# Replacements in a minibinder against a Mucilaginibacter DUF5655 domain-containing protein

Target, the DUF5655 domain-containing protein: MLAFDKILAEVADWEKVLVGVTPNCIVFTRRVGFLIIRPMKKWLDIKFYSAGPHPEKPVIKSKAVGNKFENHIRVDTADDIRPGLFVYIRQSYELMRRKRSNSDIVHLNEAERSGEDQSS

Starting minibinder: SEESTIERYERIFERFLKSQQKGGLRYLKREEIRVIFEFIRFLSEKGIDPEERRFLESPRFLRALEEFIEEQ

A model of the two together, with the target as the first chain:
Amino acid sequence: MLAFDKILAEVADWEKVLVGVTPNCIVFTRRVGFLIIRPMKKWLDIKFYSAGPHPEKPVIKSKAVGNKFENHIRVDTADDIRPGLFVYIRQSYELMRRKRSNSDIVHLNEAERSGEDQSS
Amino acid sequence: SEESTIERYERIFERFLKSQQKGGLRYLKREEIRVIFEFIRFLSEKGIDPEERRFLESPRFLRALEEFIEEQ
């Protein structure tokens, strides 16, 4: 809870941010989702987006999704909530706030299904 | 009159279920989000996947919700 409370207190007040839920996630949106938090037993699974690959810690997985990258962080305690994390979240907010072209939407859908190619 | 903890949680979960109807786009107040956060974590602790088909309509959901509320 304390880690989530820190994130909520910082991010929910950003301009035009709305906070919603799915059955297993908390989703922060400006135009589309830019920060996705899945509560686990003893940690948070956090996803945010970037324009290019994000190999830097604390990102533990970075996956191409259309013309963007979906980055995964694990947060165990409130002490893992550092100013650098909010920099990454802010970059995702700015990236995902922009209006997407129809071309961007098509590429994203293809990546979700088959990883871009005719393979499946 | 003052709302009991149980009554408050029941109201929050009514709003949560409504938010999960077709469209799924209703946003909740911060206090409600915190309660839903803890419920999702509770489900994870129990090994329950809330995205399994029709979980929110199932007896399993109701039992999990009752247990969660009693532990609060």

All structures and outcomes below are computed predictions, with no affinity measurements behind them.

## E45→S

The first mutant carries E45→S in helix 2 of the binder, and the modelled interface improves. Serine touches target K41 as glutamate did, while binder I33 gains contact with target G20 and binder E51 with target P23. The glutamate formed no salt bridge with the lysine, so its charge may have contributed little. This mutant becomes the template, the design on which further replacements are made.

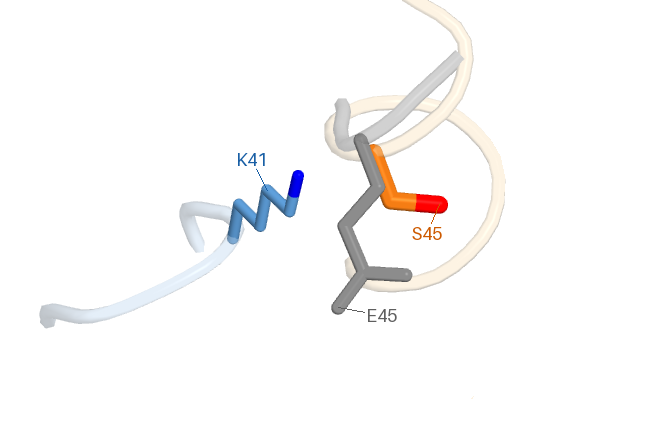
E45→S beside target K41, with the old side chain in gray, the new one in orange and target residues in blue. Throughout, dashed lines are the polar contacts of just the one model drawn; the description keeps to bonds found in a majority of the models.

## I33→V, E38→V and S45→Y

Combining I33→V, E38→V and S45→Y, all in helix 2, gives a mutant that is inferior by the score. V33 retains target F4, V19 and I26 but not G20, position 38 loses target M1, and Y45 still meets target K41. Binder Q20 also gives up its hydrogen bond to the backbone of target V21. The cost cannot be assigned to any one replacement, and the template stays.

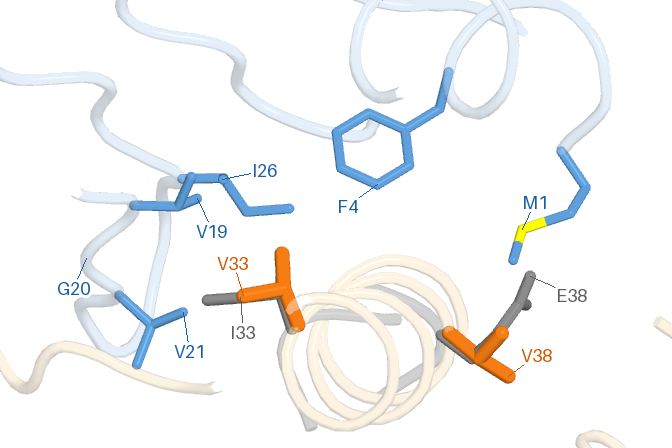
I33→V and E38→V, with target M1, F4, V19, G20, V21 and I26.

## F16→H, R41→K and P50→Y

With F16→H in helix 1, R41→K in helix 2 and P50→Y in the following loop, the modelled interface deteriorates sharply. In the template, F16 rests against target V21 and P23, R41 against target K41, and P50 against target P23 and N24. The mutant cannot be placed reliably on the target, so its contacts offer no explanation. It is set aside.

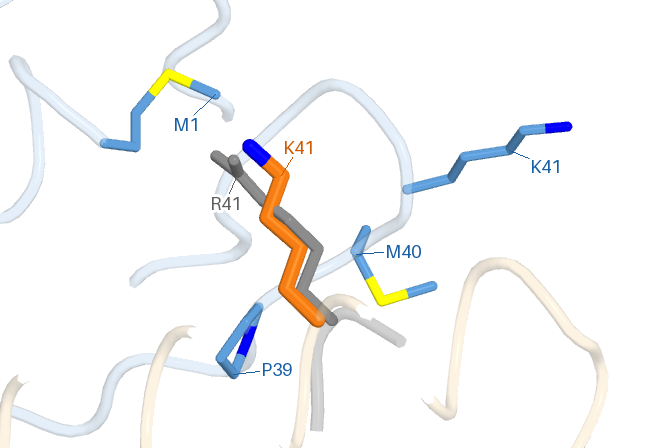
R41→K near target M1, P39, M40 and K41.

## I40→L

The helix 2 replacement I40→L is far superior by the score. Isoleucine touched target P23, N24, C25 and P39; leucine keeps only N24 and P39, while binder E51 gains a hydrogen bond to N24. Leucine branches farther from the backbone and is better suited to helices, which may let this end of the binder settle more comfortably against the target loop. The mutant becomes the template.

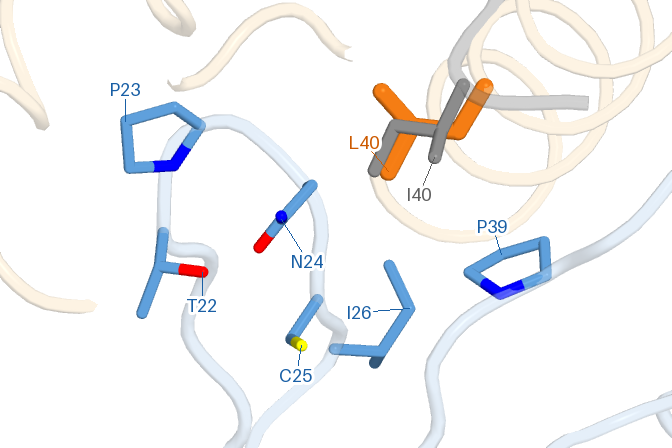
I40→L with target T22 through I26 and P39.

## F37→A

When F37→A is made in helix 2, the modelled interface deteriorates. The phenylalanine reached target F4, P39 and L44, whereas alanine touches F4 and I26. Binder R41 gains contact with target M1 and a hydrogen bond to the backbone of target K41, but in this setting these apparently do not make up for the lost hydrophobic surface. The template is retained.

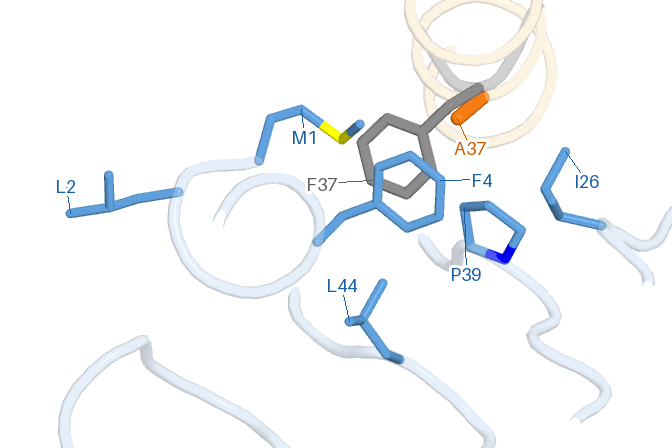
F37→A among target F4, I26, P39 and L44.

## I33→A

The mutant carrying I33→A in helix 2 is far inferior by the score. Isoleucine covers target F4, V19, G20 and I26, a nonpolar patch where a helix meets the strands. Alanine only grazes F4, V19 and I26, and the hydrogen bond from binder E51 to target N24 disappears. A methyl group is probably too small to fill this site, and the template keeps I33.

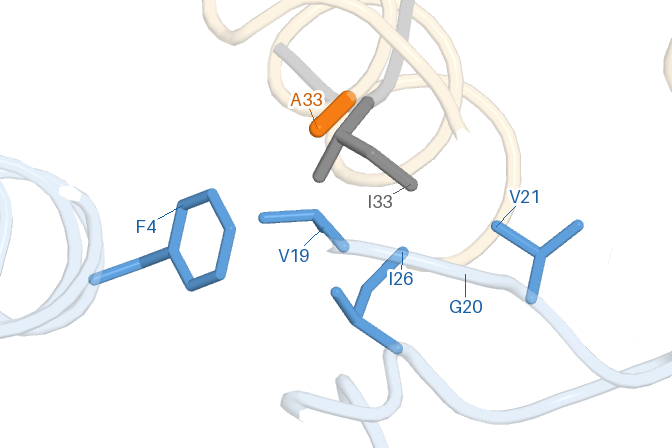
I33→A facing target F4, V19, G20 and I26.

## F37→L

F37→L, in helix 2, makes the modelled interface deteriorate severely. No dependable arrangement of the complex emerges, so what becomes of the ring's contacts with target F4, P39 and L44 is unknown. Because the smaller alanine cost less, lost volume alone is an unlikely cause; the forked shape of leucine may fit poorly. The template is unchanged.

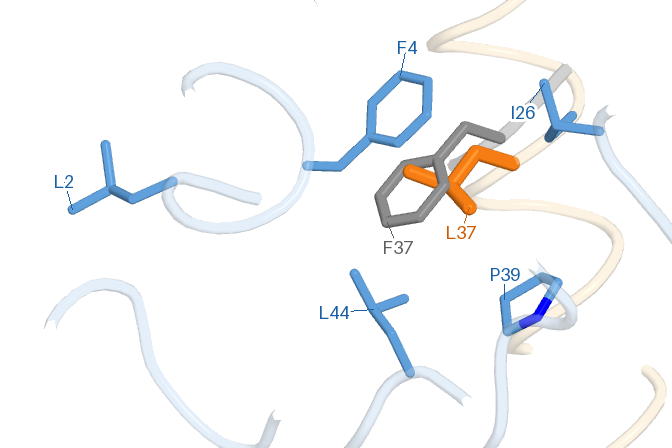
F37→L with target F4, I26, P39 and L44.

## L17→A, R26→V and F37→A

Together, L17→A in helix 1, R26→V in the following loop and F37→A in helix 2 improve the modelled interface. Position 17 has no stable target contact before or after. R26 only brushed target V19, G20 and V21, whereas V26 forms a backbone-to-backbone hydrogen bond with V21, plausibly because valine favors the extended conformation needed to pair with a strand. A37 again touches target F4 and I26, and binder S19 takes over from Q20 against target T22 and P23.

Since F37→A alone was unfavorable on the same template, the gain presumably comes from the other replacements or from the combination. All three are carried into the new template.

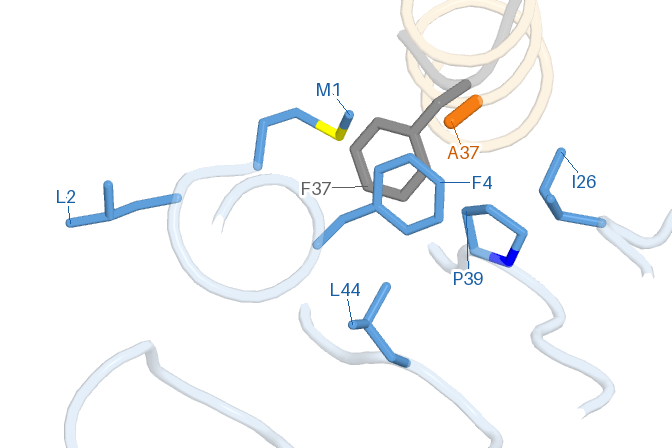
F37→A near target F4, I26, P39 and L44.

## I33→V

Made alone, the helix 2 replacement I33→V leaves the modelled interface about as good as before. Valine holds on to target V19 and I26 while losing F4 and G20. Unlike alanine, it seems to supply enough branched hydrocarbon for the core of this patch. The template keeps isoleucine.

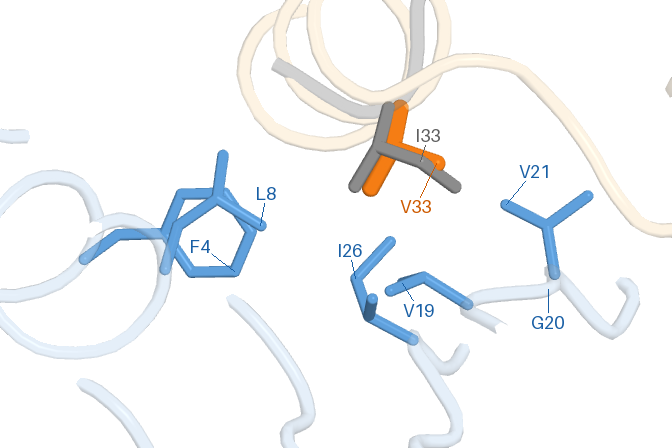
I33→V with target F4, V19, G20 and I26.

## V26→W, I36→F and E51→T

A mutant with V26→W and E51→T in the loops and I36→F in helix 2 is markedly inferior by the score. W26 preserves the backbone hydrogen bond with target V21, and both new rings lie against that residue, while binder L25 loses touch with it. T51 still meets target N24 but lacks the glutamate's hydrogen bond. Crowding around V21 and the missing bond are both possible causes. None of these replacements is kept.

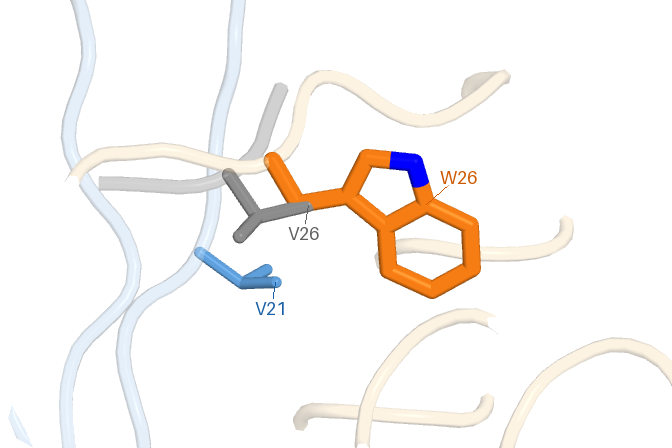
V26→W beside target V21.

## L25→N

The modelled interface deteriorates greatly with L25→N, in the loop after helix 1. Leucine lies across target G20, V21 and V27, whereas asparagine makes no lasting contact. Binder S19 also loses target T22 and P23, and binder Y27 its hydrogen bond to target T29. A polar amide is probably a poor cover for this nonpolar strand surface, so the loop loses an anchor. L25 stays in the template.

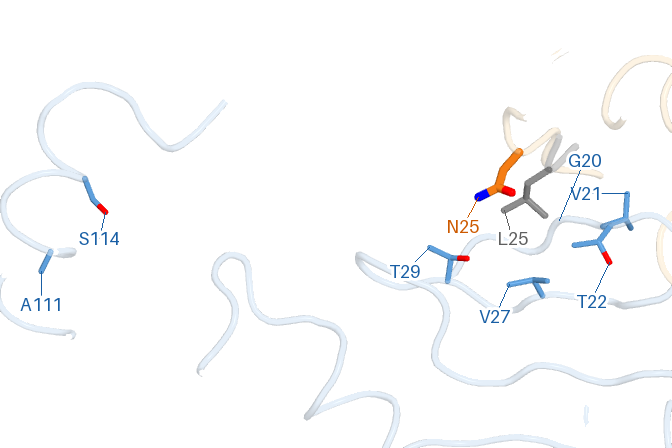
L25→N near target G20, V21, T22, V27 and T29.

## R30→Y

By the score, R30→Y in helix 2 is roughly equivalent to the template. Arginine touches target L8 and forms a salt bridge with target D13. Tyrosine gives up the bridge but spreads over L8, A9 and A12 on the target helix, and binder I33 and R34 also reach L8. Added nonpolar contact appears to offset the lost charge pair. The template retains R30.

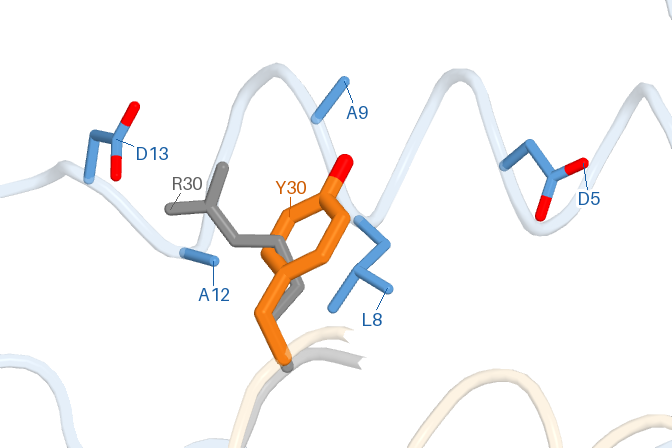
R30→Y with target L8, A9, A12 and D13.

## G23→V

G23→V, in the loop after helix 1, produces no appreciable change in the score. Neither residue engages the target consistently. Binder L25 loses target V21, A37 loses target I26, and Y27 loses its hydrogen bond to target T29, which suggests that these particular contacts can lapse at little cost. The template remains as it is.

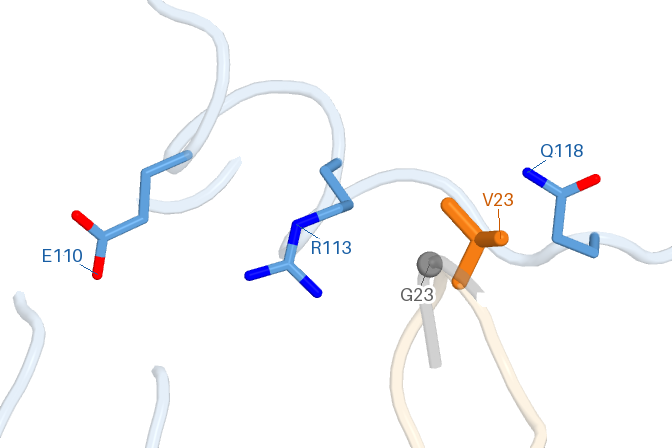
G23→V with target E110, R113 and Q118.

## L25→I, I36→L and P50→I

Introducing L25→I and P50→I in the loops along with I36→L in helix 2 yields a mutant far inferior by the score. The original residues touch target G20, V21 and V27 (L25), V21 (I36), and P23 and N24 (P50). The mutant has no trustworthy bound position, leaving the cause unresolved. All three positions remain nonpolar, so side-chain shape or the rigidity of proline may matter. The mutant is not carried forward.

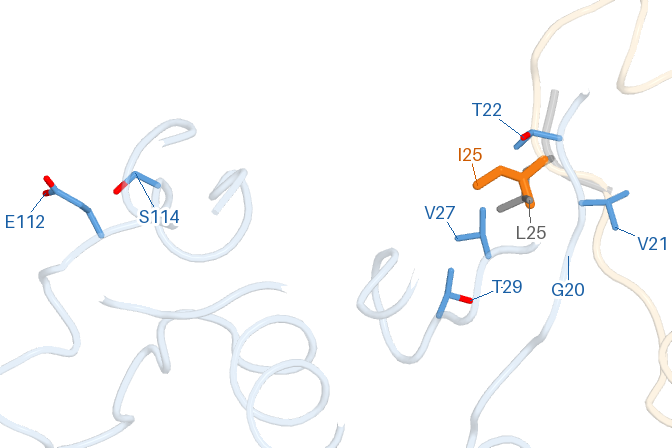
L25→I near target G20, V21, T22 and V27.

## F16→L

With F16→L in helix 1, the modelled interface deteriorates substantially. Phenylalanine spans target V21 and P23, while leucine touches V21 and T22. Binder S19 loses target T22 and P23, and binder L25 loses target G20. A flat aromatic ring suits a proline neighbor and may also hold the adjoining binder segment in place. The template keeps F16.

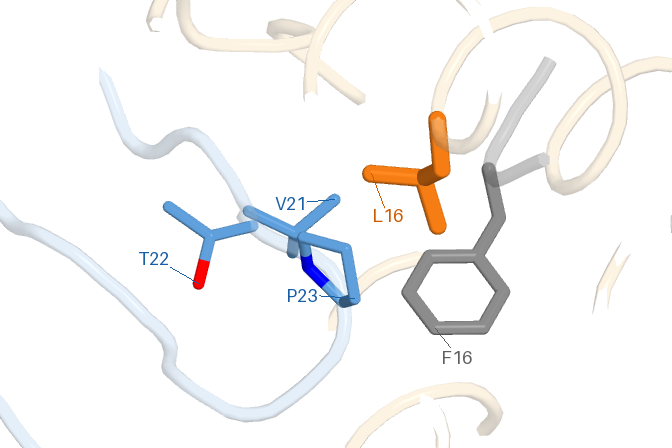
F16→L with target V21, T22 and P23.

## F16→N, R30→S and R41→W

The combination of F16→N in helix 1 with R30→S and R41→W in helix 2 is much inferior by the score. N16 makes only glancing contact with target V21, T22 and P23, and S30 loses both target L8 and the salt bridge to target D13. W41 keeps target M1 and the hydrogen bond to the backbone of target K41, but shifts from M40 toward P39. The result is consistent with a need for F16, although it does not isolate that position. The template stands.

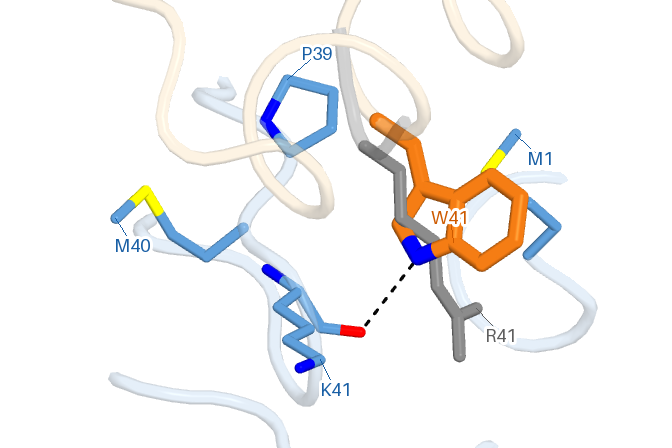
R41→W among target M1, P39, M40 and K41.

## E38→L

The modelled interface is essentially unaffected in quality by E38→L in helix 2. Leucine touches target M1 just as glutamate did, and binder A37 loses contact with target I26. This position, beside the target's N-terminus, seems to accept either a charged or a nonpolar side chain. E38 remains in the template.

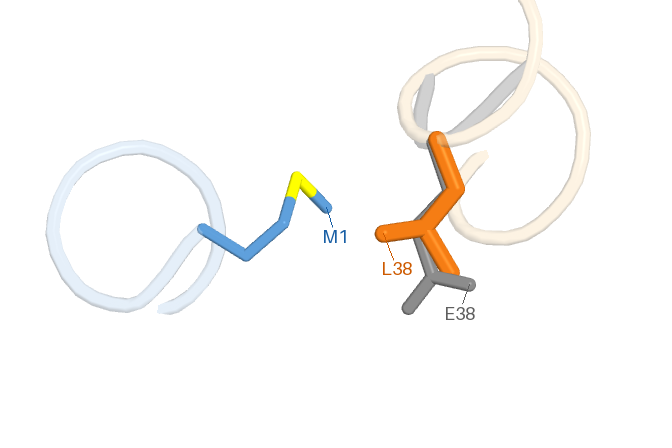
E38→L beside target M1.

## I33→F

Under the helix 2 replacement I33→F, the modelled interface deteriorates drastically. The isoleucine sat against target F4, V19, G20 and I26, but the mutant finds no credible docking arrangement. Given that valine is tolerated and alanine is not, the site probably has a narrow size range that an aromatic ring exceeds. The replacement is dropped.

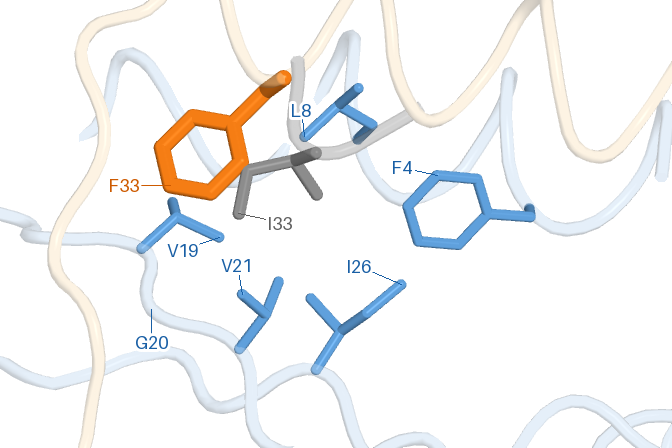
I33→F with target F4, L8, V19, G20 and I26.

## Final design

The best design overall carries L17→A, R26→V, F37→A, I40→L and E45→S. It is far superior to the start by the score, and its interface is predicted with confidence.

Final sequence: SEESTIERYERIFERFAKSQQKGGLVYLKREEIRVIAEFLRFLSSKGIDPEERRFLESPRFLRALEEFIEEQ

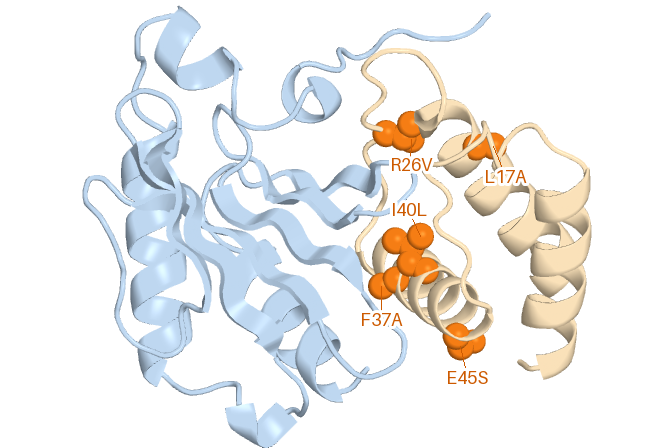
The final complex, with the target in pale blue, the binder in pale orange and side chains that differ from the start as orange spheres.

## What the predictions favor

The predictions favor a binder that pairs with the target strand at V19 and V21, here through the backbones of binder L28 and V26, and covers the surrounding nonpolar surface. That cover calls for an aromatic F16 against target V21 and P23, leucine at binder position 25 over target G20, V21 and V27, and isoleucine or valine at binder position 33 against target V19 and I26. Leucine is preferred to isoleucine at binder position 40, near target N24 and P39, and serine to glutamate at position 45, beside target K41.

Polar contacts border this core: binder R30 and R34 pair with target D13 and D5, binder D49 with target R38, and binder D49 and E51 hydrogen-bond to target N24. Most were not varied alone, so their worth is uncertain. Tyrosine at binder position 30, valine at 23 and leucine at 38 are tolerated without benefit.

The replacements to avoid in the binder are leucine at 16, asparagine at 25, alanine or phenylalanine at 33, and leucine at 37. Alanine at 37 is favored only in the company of A17 and V26. Across these sites, predicted binding appears to depend on the size and shape of a side chain as well as its hydrophobicity.